The target is the CRISPR-associated endonuclease Cas2 from a Candidatus Aenigmatarchaeota archaeon, and the binder is an antibody Fv.

Target sequence: MEFIMVFDIPREKGSVQRQVSRLLAKTGAKQIQRSVWKSRELQELIDISSFIRKSGGDARILEERFVF

Starting design: VH: QVQLVQSGAEVKKPGSSVKVSCKASGGTNKVYYISWVRQAPGQGLEWMGWINIRLGITNYAQKFQGRVIITADESSNTAYMELNSLKSEDTAVYYCAKIKPWVTDLRKGEIGFYFDIWGQGTMVTVSS VL: DIVLTQTPLSLPVSLGDQASISCRSSQSLLASDGSNVLHWYLQKPGQSPKLLIYKATDRFSGVPDRFSGSGSGTDFTLKISRVEAEDLGVYFCSQNIRNDQVTFGAGTKLELK

Backbone model:
């Protein structure tokens, strides 16, 4: 099952944005958009979302479903 | 099959710091999550926090926030717990333990976990 | 804070007895996925704790079937059908239902009469 993480990090915290991207890439996540990533690693997406919130950002994790 | 081996006993003075190591070895899979739990002499268990070794992401018990620093070295599969501003009440055996997590609520991102493998413990004595 | 209350604090037994240990939580430990986020550990004298039961009822690998866990919500029980010498020690329950904050019960010492 694939999950989609959508996040938002304040503009003044660009170093946090880069760190989050490196963490996501390290888990094998695939980037769809600047702040939208896809991964099967639900547990580590939850870890990263917690890190994002502690750093002053927001994150959501969505389940990917194909309509057809 | 996985074993957690901790650093040796330490004697410390009040106001100082201690850093305990926990190396995961054996087994075919890397250990991703390590927790720290302490036990004062004749007392129960007290959770301190955990780390994702691969990502370096931590979570601390509220009681220890600001005094404990948990770090990791992924290349050596080792976690570290540093406790600052030691008091006599910090005299305890400090355990590391492997976490097995699972998602309990997907919508809220809630996690349950249990400790499936424990290290041998490290006695830290804080005395004048 | 979620408080776990274990009873009894000391449980004297003879070998071969049936033993029953209670853990009561100040709040429900039943999660949205239907699991109870309550676990049992045994700490034998001079040893580290070891996992016995996770999610209230599931025996960990290698744990004998004489150990069983039951209960849901706020009231949980660990039973040992026939106590053996290797079962002596302190039993702890543990929870982490609502957040990443873990609490433990005070422990129940299983000891010979």
């Amino acid at each position: 099952m694939e999950f989609i993480m959508v996040f938002d990090i304040p503009r003044e915290k660009g170093s946090v944005q880069r760190q989050v991207s490196r963490l996501l890439a390290k888990t094998g996540a695939k980037q769809i958009q600047r702040s939208v990533w896809k991964s099967r690693e639900l547990q580590e997406l939850i870890d990263i979302s917690s890190f994002i919130r502690k750093s002053g950002g927001d994150a959501r994790i969505l389940e990917e479903r194909f309509v057809f | 099959q996985v074993q957690l081996v901790q650093s040796g006993a330490e004697v410390k003075k009040p106001g100082s710091s201690v850093k305990v190591s926990c190396k995961a070895s054996g087994g075919t899979n890397k250990v991703y999550y390590i927790s720290w739990v302490r036990q004062a002499p004749g007392q129960g268990l007290e959770w301190m926090g955990w780390i994702n070794i691969r990502l370096g992401i931590t979570n601390y018990a509220q009681k220890f926030q600001g005094r404990v620093i948990i770090t990791a070295d992924e290349s050596s599969n080792t976690a570290y717990m540093e406790l600052n501003s030691l008091k006599s009440e910090d005299t305890a055996v400090y355990y590391c333990a492997k976490i097995k997590p699972w998602v309990t609520d997907l919508r809220k991102g809630e996690i349950g976990f249990y400790f499936d493998i424990w290290g041998q413990g490290t006695m830290v004595t804080v005395s004048s | 804070d979620i408080v776990l209350t274990q009873t009894p604090l000391s449980l004297p037994v003879s070998l071969g007895d049936q033993a029953s240990i209670s853990c009561r939580s100040s709040q429900s430990l039943l999660a949205s996925d239907g699991s109870n986020v309550l676990h049992w550990y045994l700490q034998k004298p001079g040893q580290s704790p070891k996992l016995l039961i996770y999610k209230a009822t599931d025996r960990f690998s290698g744990v004998p079937d004489r150990f069983s866990g039951s209960g849901s919500g706020t009231d949980f029980t660990l039973k040992i059908s026939r106590v053996e010498a290797e079962d002596l020690g302190v039993y702890f329950c543990s929870q982490n239902i609502r957040n990443d904050q873990v609490t433990f019960g005070a422990g129940t010492k299983l000891e010979l009469k």

Residues are numbered sequentially along each chain, without an antibody numbering scheme. All structures here are computed, so read every effect on binding as a prediction rather than a measurement.

The starting design sits against a largely helical surface. In CDR-H1, heavy Tyr33 meets target Gln43 and Asp47. CDR-H2 reaches target Lys26, Glu44, Asp47 and Lys54, with heavy Leu55 lying among Leu23, Thr27, Glu44 and Ile48 of the target. CDR-H3 covers target Leu42, Gln43 and Ile46. Each design is compared with the reference, the best so far, which is initially this one.

## Design 1

Problem: What does heavy L106V do in CDR-H3?

Solution: The swap is predicted to be beneficial, and this becomes the reference. Heavy Leu106 only grazes target Leu42, while valine grazes Ile61 too. The shorter, branched side chain may fit better, though such faint contacts explain little.

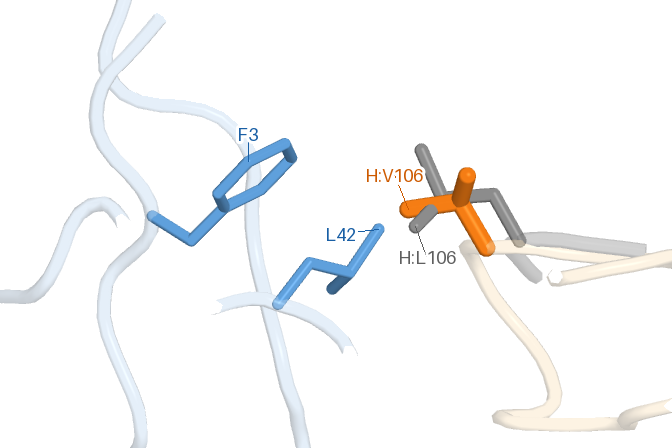
Heavy L106V near target Phe3 and Leu42, with the old side chain gray, the new one orange and target residues blue. These views use one predicted model apiece and draw its polar contacts as dashes; the text counts only contacts that most of the models share.

## Design 2

Problem: How does heavy W50K, in CDR-H2, affect binding?

Solution: It is predicted to be neutral, so the reference stands. Heavy Trp50 brushes target Asp47. Lysine could in principle pair with that acid, but makes no lasting target contact.

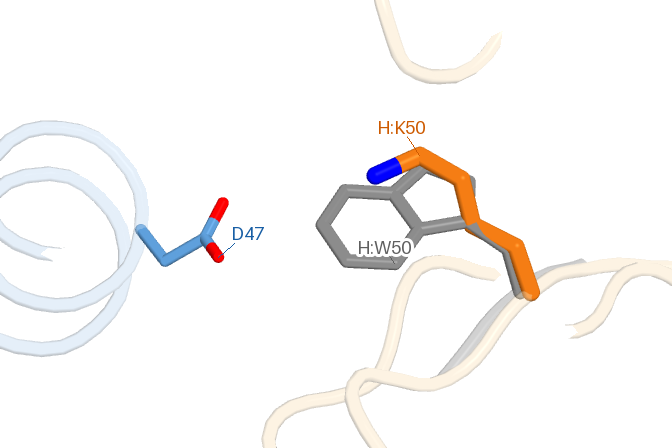
Heavy W50K beside target Asp47.

## Design 3

Problem: What follows from heavy W50G+N52Y in CDR-H2?

Solution: This design is expected to be a far weaker binder. Heavy Asn52 hydrogen-bonds to target Glu44 and Asp47; tyrosine touches both but bonds only to Glu44. Glycine loses the light contact of heavy Trp50, and heavy Tyr33 stops resting against target Gln43 and Asp47. Together the swaps probably disturb the fit around these acids.

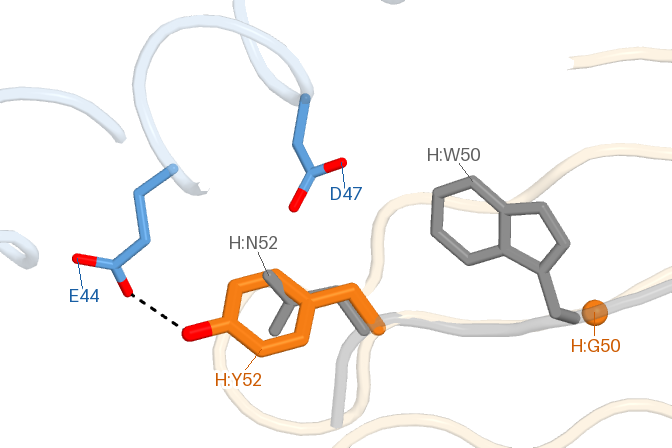
Heavy N52Y+W50G with target Glu44 and Asp47.

## Design 4

Problem: Heavy Y32L+R54H+R107P changes each heavy CDR. How does it fare?

Solution: The modelled interaction gets stronger, and all three swaps enter the reference. Heavy His54 trades arginine's salt bridge with target Glu44 for a hydrogen bond. Its backbone still bonds to target Lys26, although the bond to that residue's backbone goes. Heavy position 32 has no steady contact either way, and heavy Pro107 newly skims target Ile61. The contacts do not reveal which swap helps.

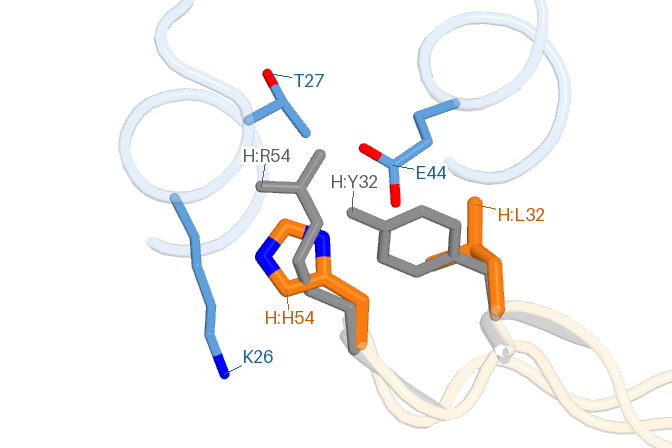
Heavy R54H+Y32L with target Lys26, Thr27 and Glu44.

## Design 5

Problem: What happens with heavy Y33E+P101S+G109T, spanning CDR-H1 and CDR-H3?

Solution: The combination is predicted to be strongly deleterious. Heavy Glu33 and Ser101 each hydrogen-bond to target Gln43, but tyrosine's bond to target Asp47 gives way to a nearby, probably repulsive, negative charge. Heavy Thr109 loses glycine's slight touch on target Ile46, and CDR-H3 sheds hydrophobic contacts with target Leu42 and Ile46.

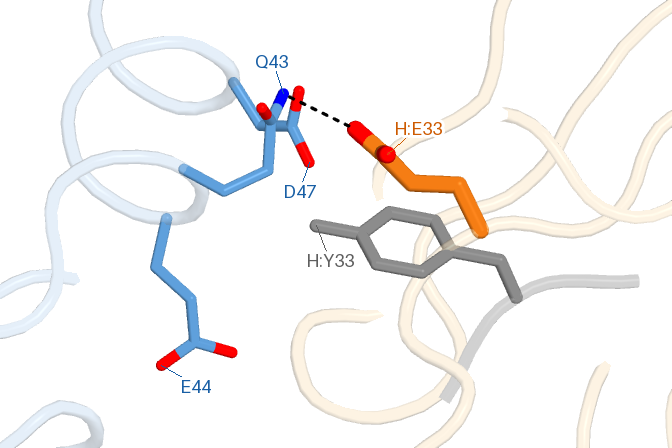
Heavy Y33E with target Gln43, Glu44 and Asp47.

## Design 6

Problem: How does CDR-H3 respond to heavy P101R+I111F?

Solution: The design is predicted to bind far more tightly and becomes the reference. Heavy Pro101 simply rests against target Gln43. Arginine adds side-chain and backbone hydrogen bonds there, plus a salt bridge to target Asp47. Heavy Phe111 covers target Ile46, as isoleucine does. The new polar network is the likelier source of the gain, though neither swap is tested alone.

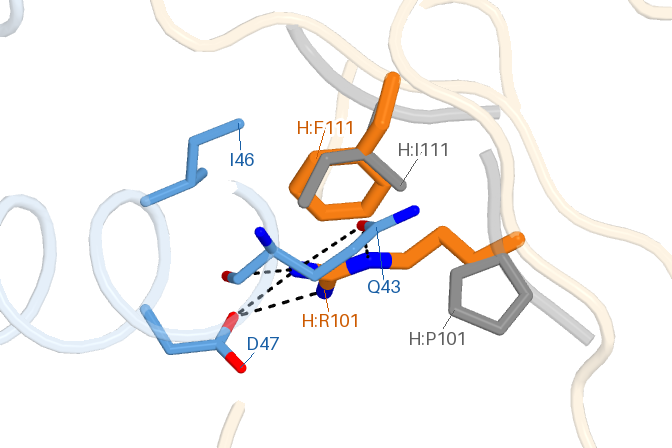
Heavy P101R+I111F with target Gln43, Ile46 and Asp47.

## Design 7

Problem: What comes of heavy L55F+F111Y, in CDR-H2 and CDR-H3?

Solution: The modelled interaction gets much weaker. Both new residues keep their predecessors' partners, but neighbors suffer: heavy Asn52 and His54 lose contacts with target Glu44, and heavy Ile57 leaves target Ile48. Added bulk may be displacing CDR-H2.

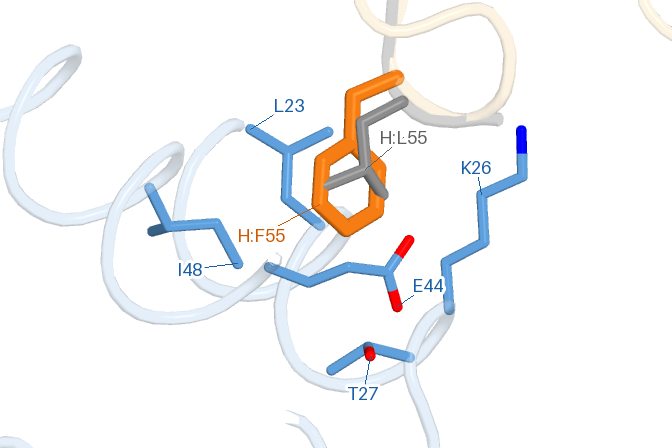
Heavy L55F among target Leu23, Lys26, Thr27, Glu44 and Ile48.

## Design 8

Problem: What is the effect of the adjacent CDR-H2 swaps heavy H54A+L55H?

Solution: They are predicted to diminish binding sharply. Heavy Ala54 retains only the backbone bond to target Lys26. Heavy His55 bonds to target Glu44 but gives up leucine's contacts with target Thr27 and Ile48. A polar ring probably suits this partly hydrophobic patch poorly, though either swap could contribute.

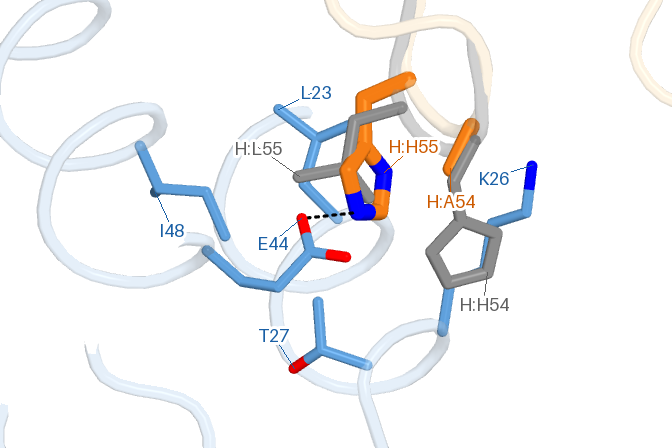
Heavy L55H+H54A with target Leu23, Lys26, Thr27, Glu44 and Ile48.

## Design 9

Problem: Where does heavy L32I+L55W, in CDR-H1 and CDR-H2, leave binding?

Solution: A much weaker binder is expected. Heavy Trp55 bonds to target Glu44 but no longer reaches target Leu23 or Ile48, and heavy Ile32 loses a faint touch on Glu44. Heavy Asn52 and His54 lose their bonds to target Glu44 and Lys26, respectively. New CDR-H3 contacts with target Ile61 and Arg53 apparently cannot compensate.

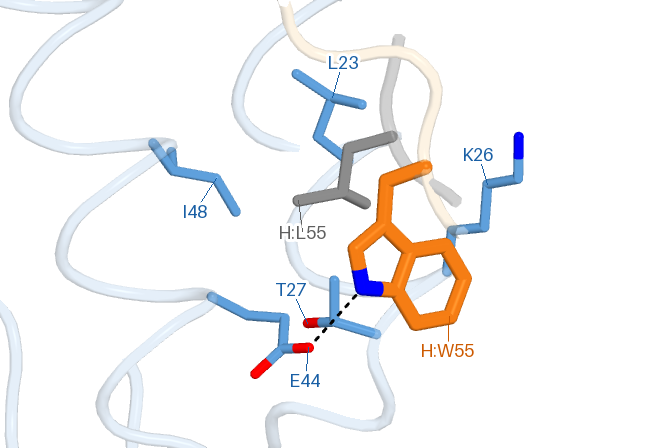
Heavy L55W among target Leu23, Lys26, Thr27, Glu44 and Ile48.

## Design 10

Problem: How does heavy L32M+N59L+R101S, with a swap in each heavy CDR, compare?

Solution: It is predicted to bind far more weakly. Heavy Met32 sits more firmly against target Glu44, but heavy Leu59 cannot make asparagine's hydrogen bond to target Lys54. Heavy Ser101 still bonds to target Gln43, without arginine's wider network or its salt bridge to Asp47. These polar losses plausibly explain the drop.

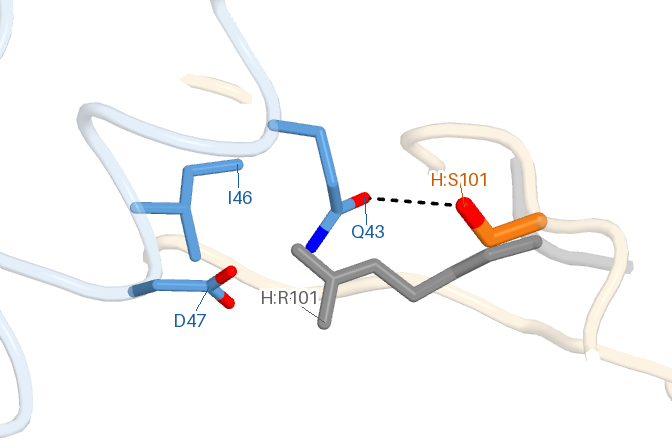
Heavy R101S with target Gln43, Ile46 and Asp47.

## Design 11

Problem: What does heavy F111Y do by itself?

Solution: Predicted binding is essentially unchanged, and the reference keeps phenylalanine. Either ring lies against target Ile46, so the hydroxyl seems tolerated. This points to heavy L55F as the main cause of the loss in design 7.

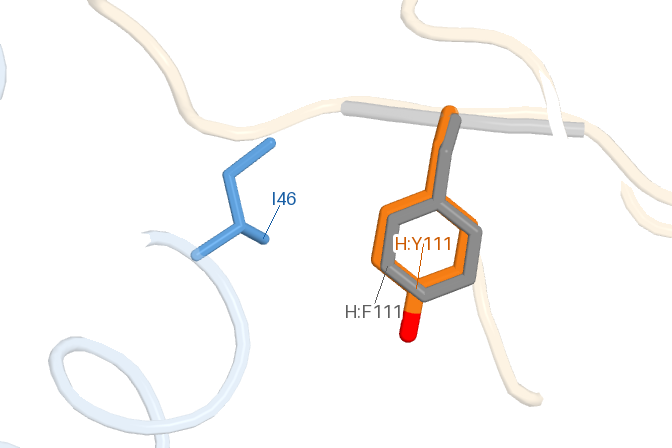
Heavy F111Y beside target Ile46.

## Design 12

Problem: What results from heavy I57V+W102R, in CDR-H2 and CDR-H3?

Solution: The pair is predicted to be deleterious. Heavy Val57, a carbon smaller than isoleucine, still meets target Asp47 but falls short of Ile48. Heavy position 102 only skims target Gln43 either way. Lost hydrophobic contact is a reasonable, unisolated explanation.

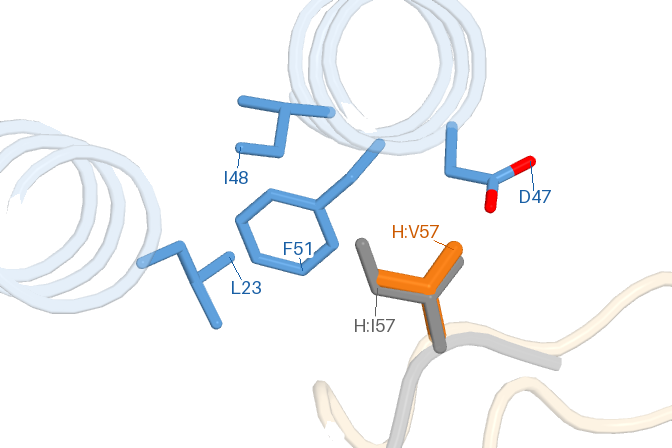
Heavy I57V with target Leu23, Asp47, Ile48 and Phe51.

## Design 13

Problem: How do CDR-H2 and CDR-H3 take heavy L55Y+R101S+V103A?

Solution: This is expected to be a far weaker binder. The swaps replace heavy Leu55 in its patch, heavy Arg101 at target Gln43 and Asp47, and heavy Val103 at target Leu42 and Ile46. The modelled placement is too uncertain to describe new contacts.

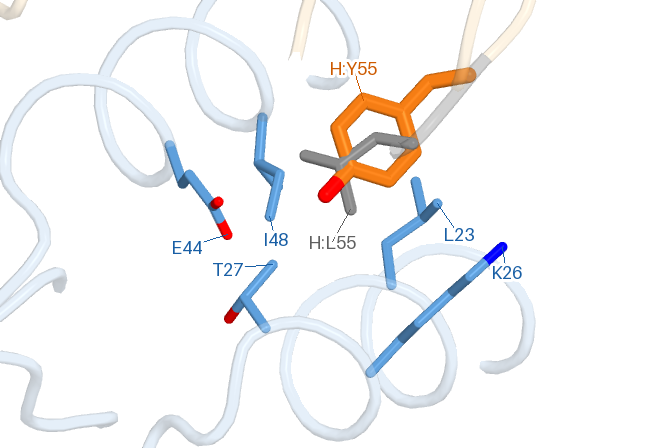
Heavy L55Y with target Leu23, Lys26, Thr27, Glu44 and Ile48.

## Design 14

Problem: What does heavy P107L change in CDR-H3?

Solution: The swap is predicted to be neutral and is not kept. Proline brushes target Ile61, and leucine brushes Leu62 as well, suggesting a peripheral position.

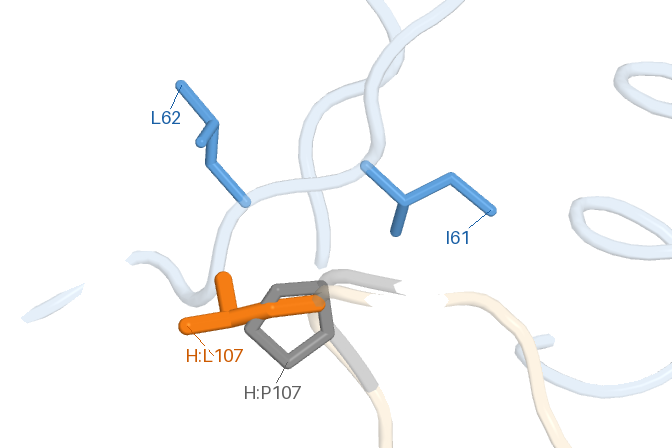
Heavy P107L near target Ile61 and Leu62.

## Design 15

Problem: What happens when heavy N52P+H54L+V103P alters CDR-H2 and CDR-H3?

Solution: The modelled interaction weakens greatly. Heavy Pro52 loses asparagine's bonds to target Glu44 and Asp47, and heavy Leu54 keeps only the backbone bond to target Lys26. Heavy Pro103 meets target Gln43 in place of Leu42 and Ile46. Nonpolar side chains probably leave the acids short of partners.

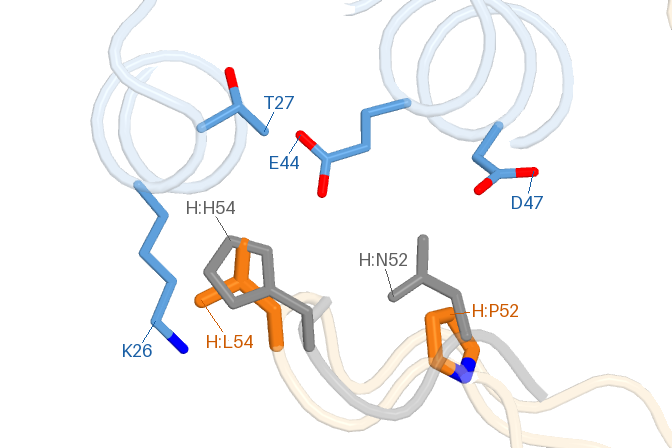
Heavy H54L+N52P with target Lys26, Thr27, Glu44 and Asp47.

## Design 16

Problem: How does heavy L55V fare in CDR-H2?

Solution: It is predicted to diminish binding. Valine holds target Leu23 but loses leucine's contacts with target Lys26, Thr27, Glu44 and Ile48. It seems too short for the patch, even with heavy His54 now touching target Thr27.

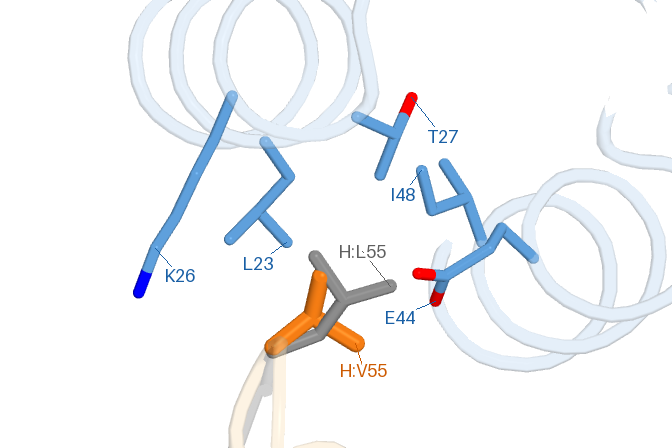
Heavy L55V among target Leu23, Lys26, Thr27, Glu44 and Ile48.

## Design 17

Problem: Heavy H54R+R101P restores two starting residues. What follows?

Solution: The design is predicted to bind much more weakly. Heavy Arg54 regains its salt bridge to target Glu44, while heavy Pro101 forfeits the hydrogen bonds to target Gln43 and the salt bridge to Asp47. Losing that network probably matters most, though the swaps are not separated.

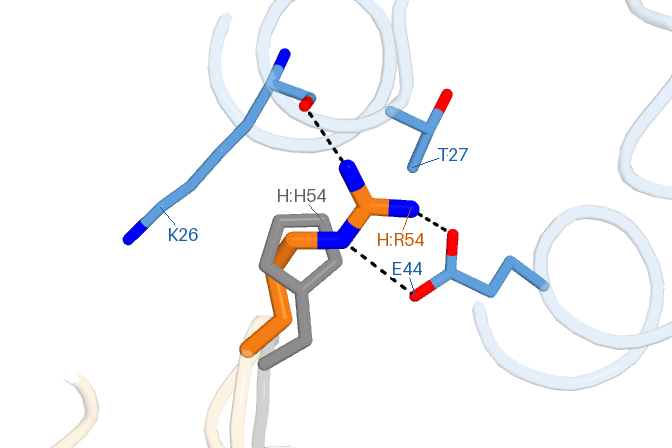
Heavy H54R with target Lys26, Thr27 and Glu44.

## What the target wants

The best overall is design 6, carrying heavy Y32L+R54H+P101R+L106V+R107P+I111F. It has a confidently modelled interface and is predicted to bind far more tightly than the start.

Final design: VH: QVQLVQSGAEVKKPGSSVKVSCKASGGTNKVLYISWVRQAPGQGLEWMGWINIHLGITNYAQKFQGRVIITADESSNTAYMELNSLKSEDTAVYYCAKIKRWVTDVPKGEFGFYFDIWGQGTMVTVSS VL: DIVLTQTPLSLPVSLGDQASISCRSSQSLLASDGSNVLHWYLQKPGQSPKLLIYKATDRFSGVPDRFSGSGSGTDFTLKISRVEAEDLGVYFCSQNIRNDQVTFGAGTKLELK

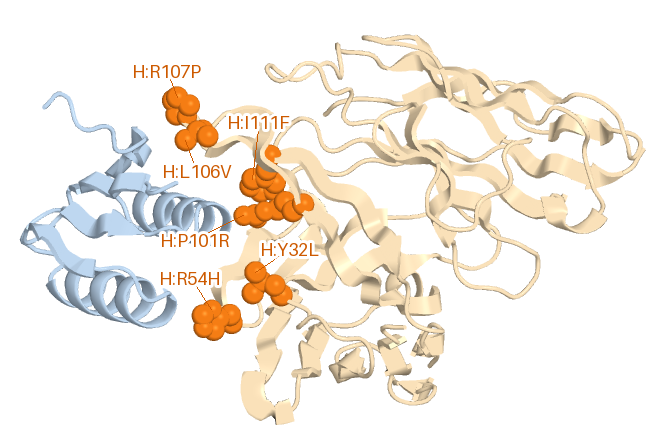
The final complex, with the target pale blue, the binder pale orange and changed side chains as orange spheres.

The predictions favor hydrogen-bond donors around target Gln43, Glu44 and Asp47: heavy Tyr33, Asn52, His54 and the long, positive Arg101. The target's lysines also have polar partners, with Lys26 meeting heavy Glu74 and the His54 backbone, and Lys54 meeting heavy Asn59 and the Thr58 backbone.

Around target Leu23, Thr27 and Ile48, they favor medium-sized aliphatic side chains, above all leucine at heavy 55, supported by isoleucine at heavy 57. Target Phe3, Leu42 and Ile46 suit hydrophobic cover from valines at heavy 103 and 106 and either phenylalanine or tyrosine at heavy 111.

The predictions argue against rings or a shorter side chain at heavy 55. Less directly, since the swaps come in combination, they disfavor an acid beside target Asp47 and the removal of heavy Asn52 or Arg101.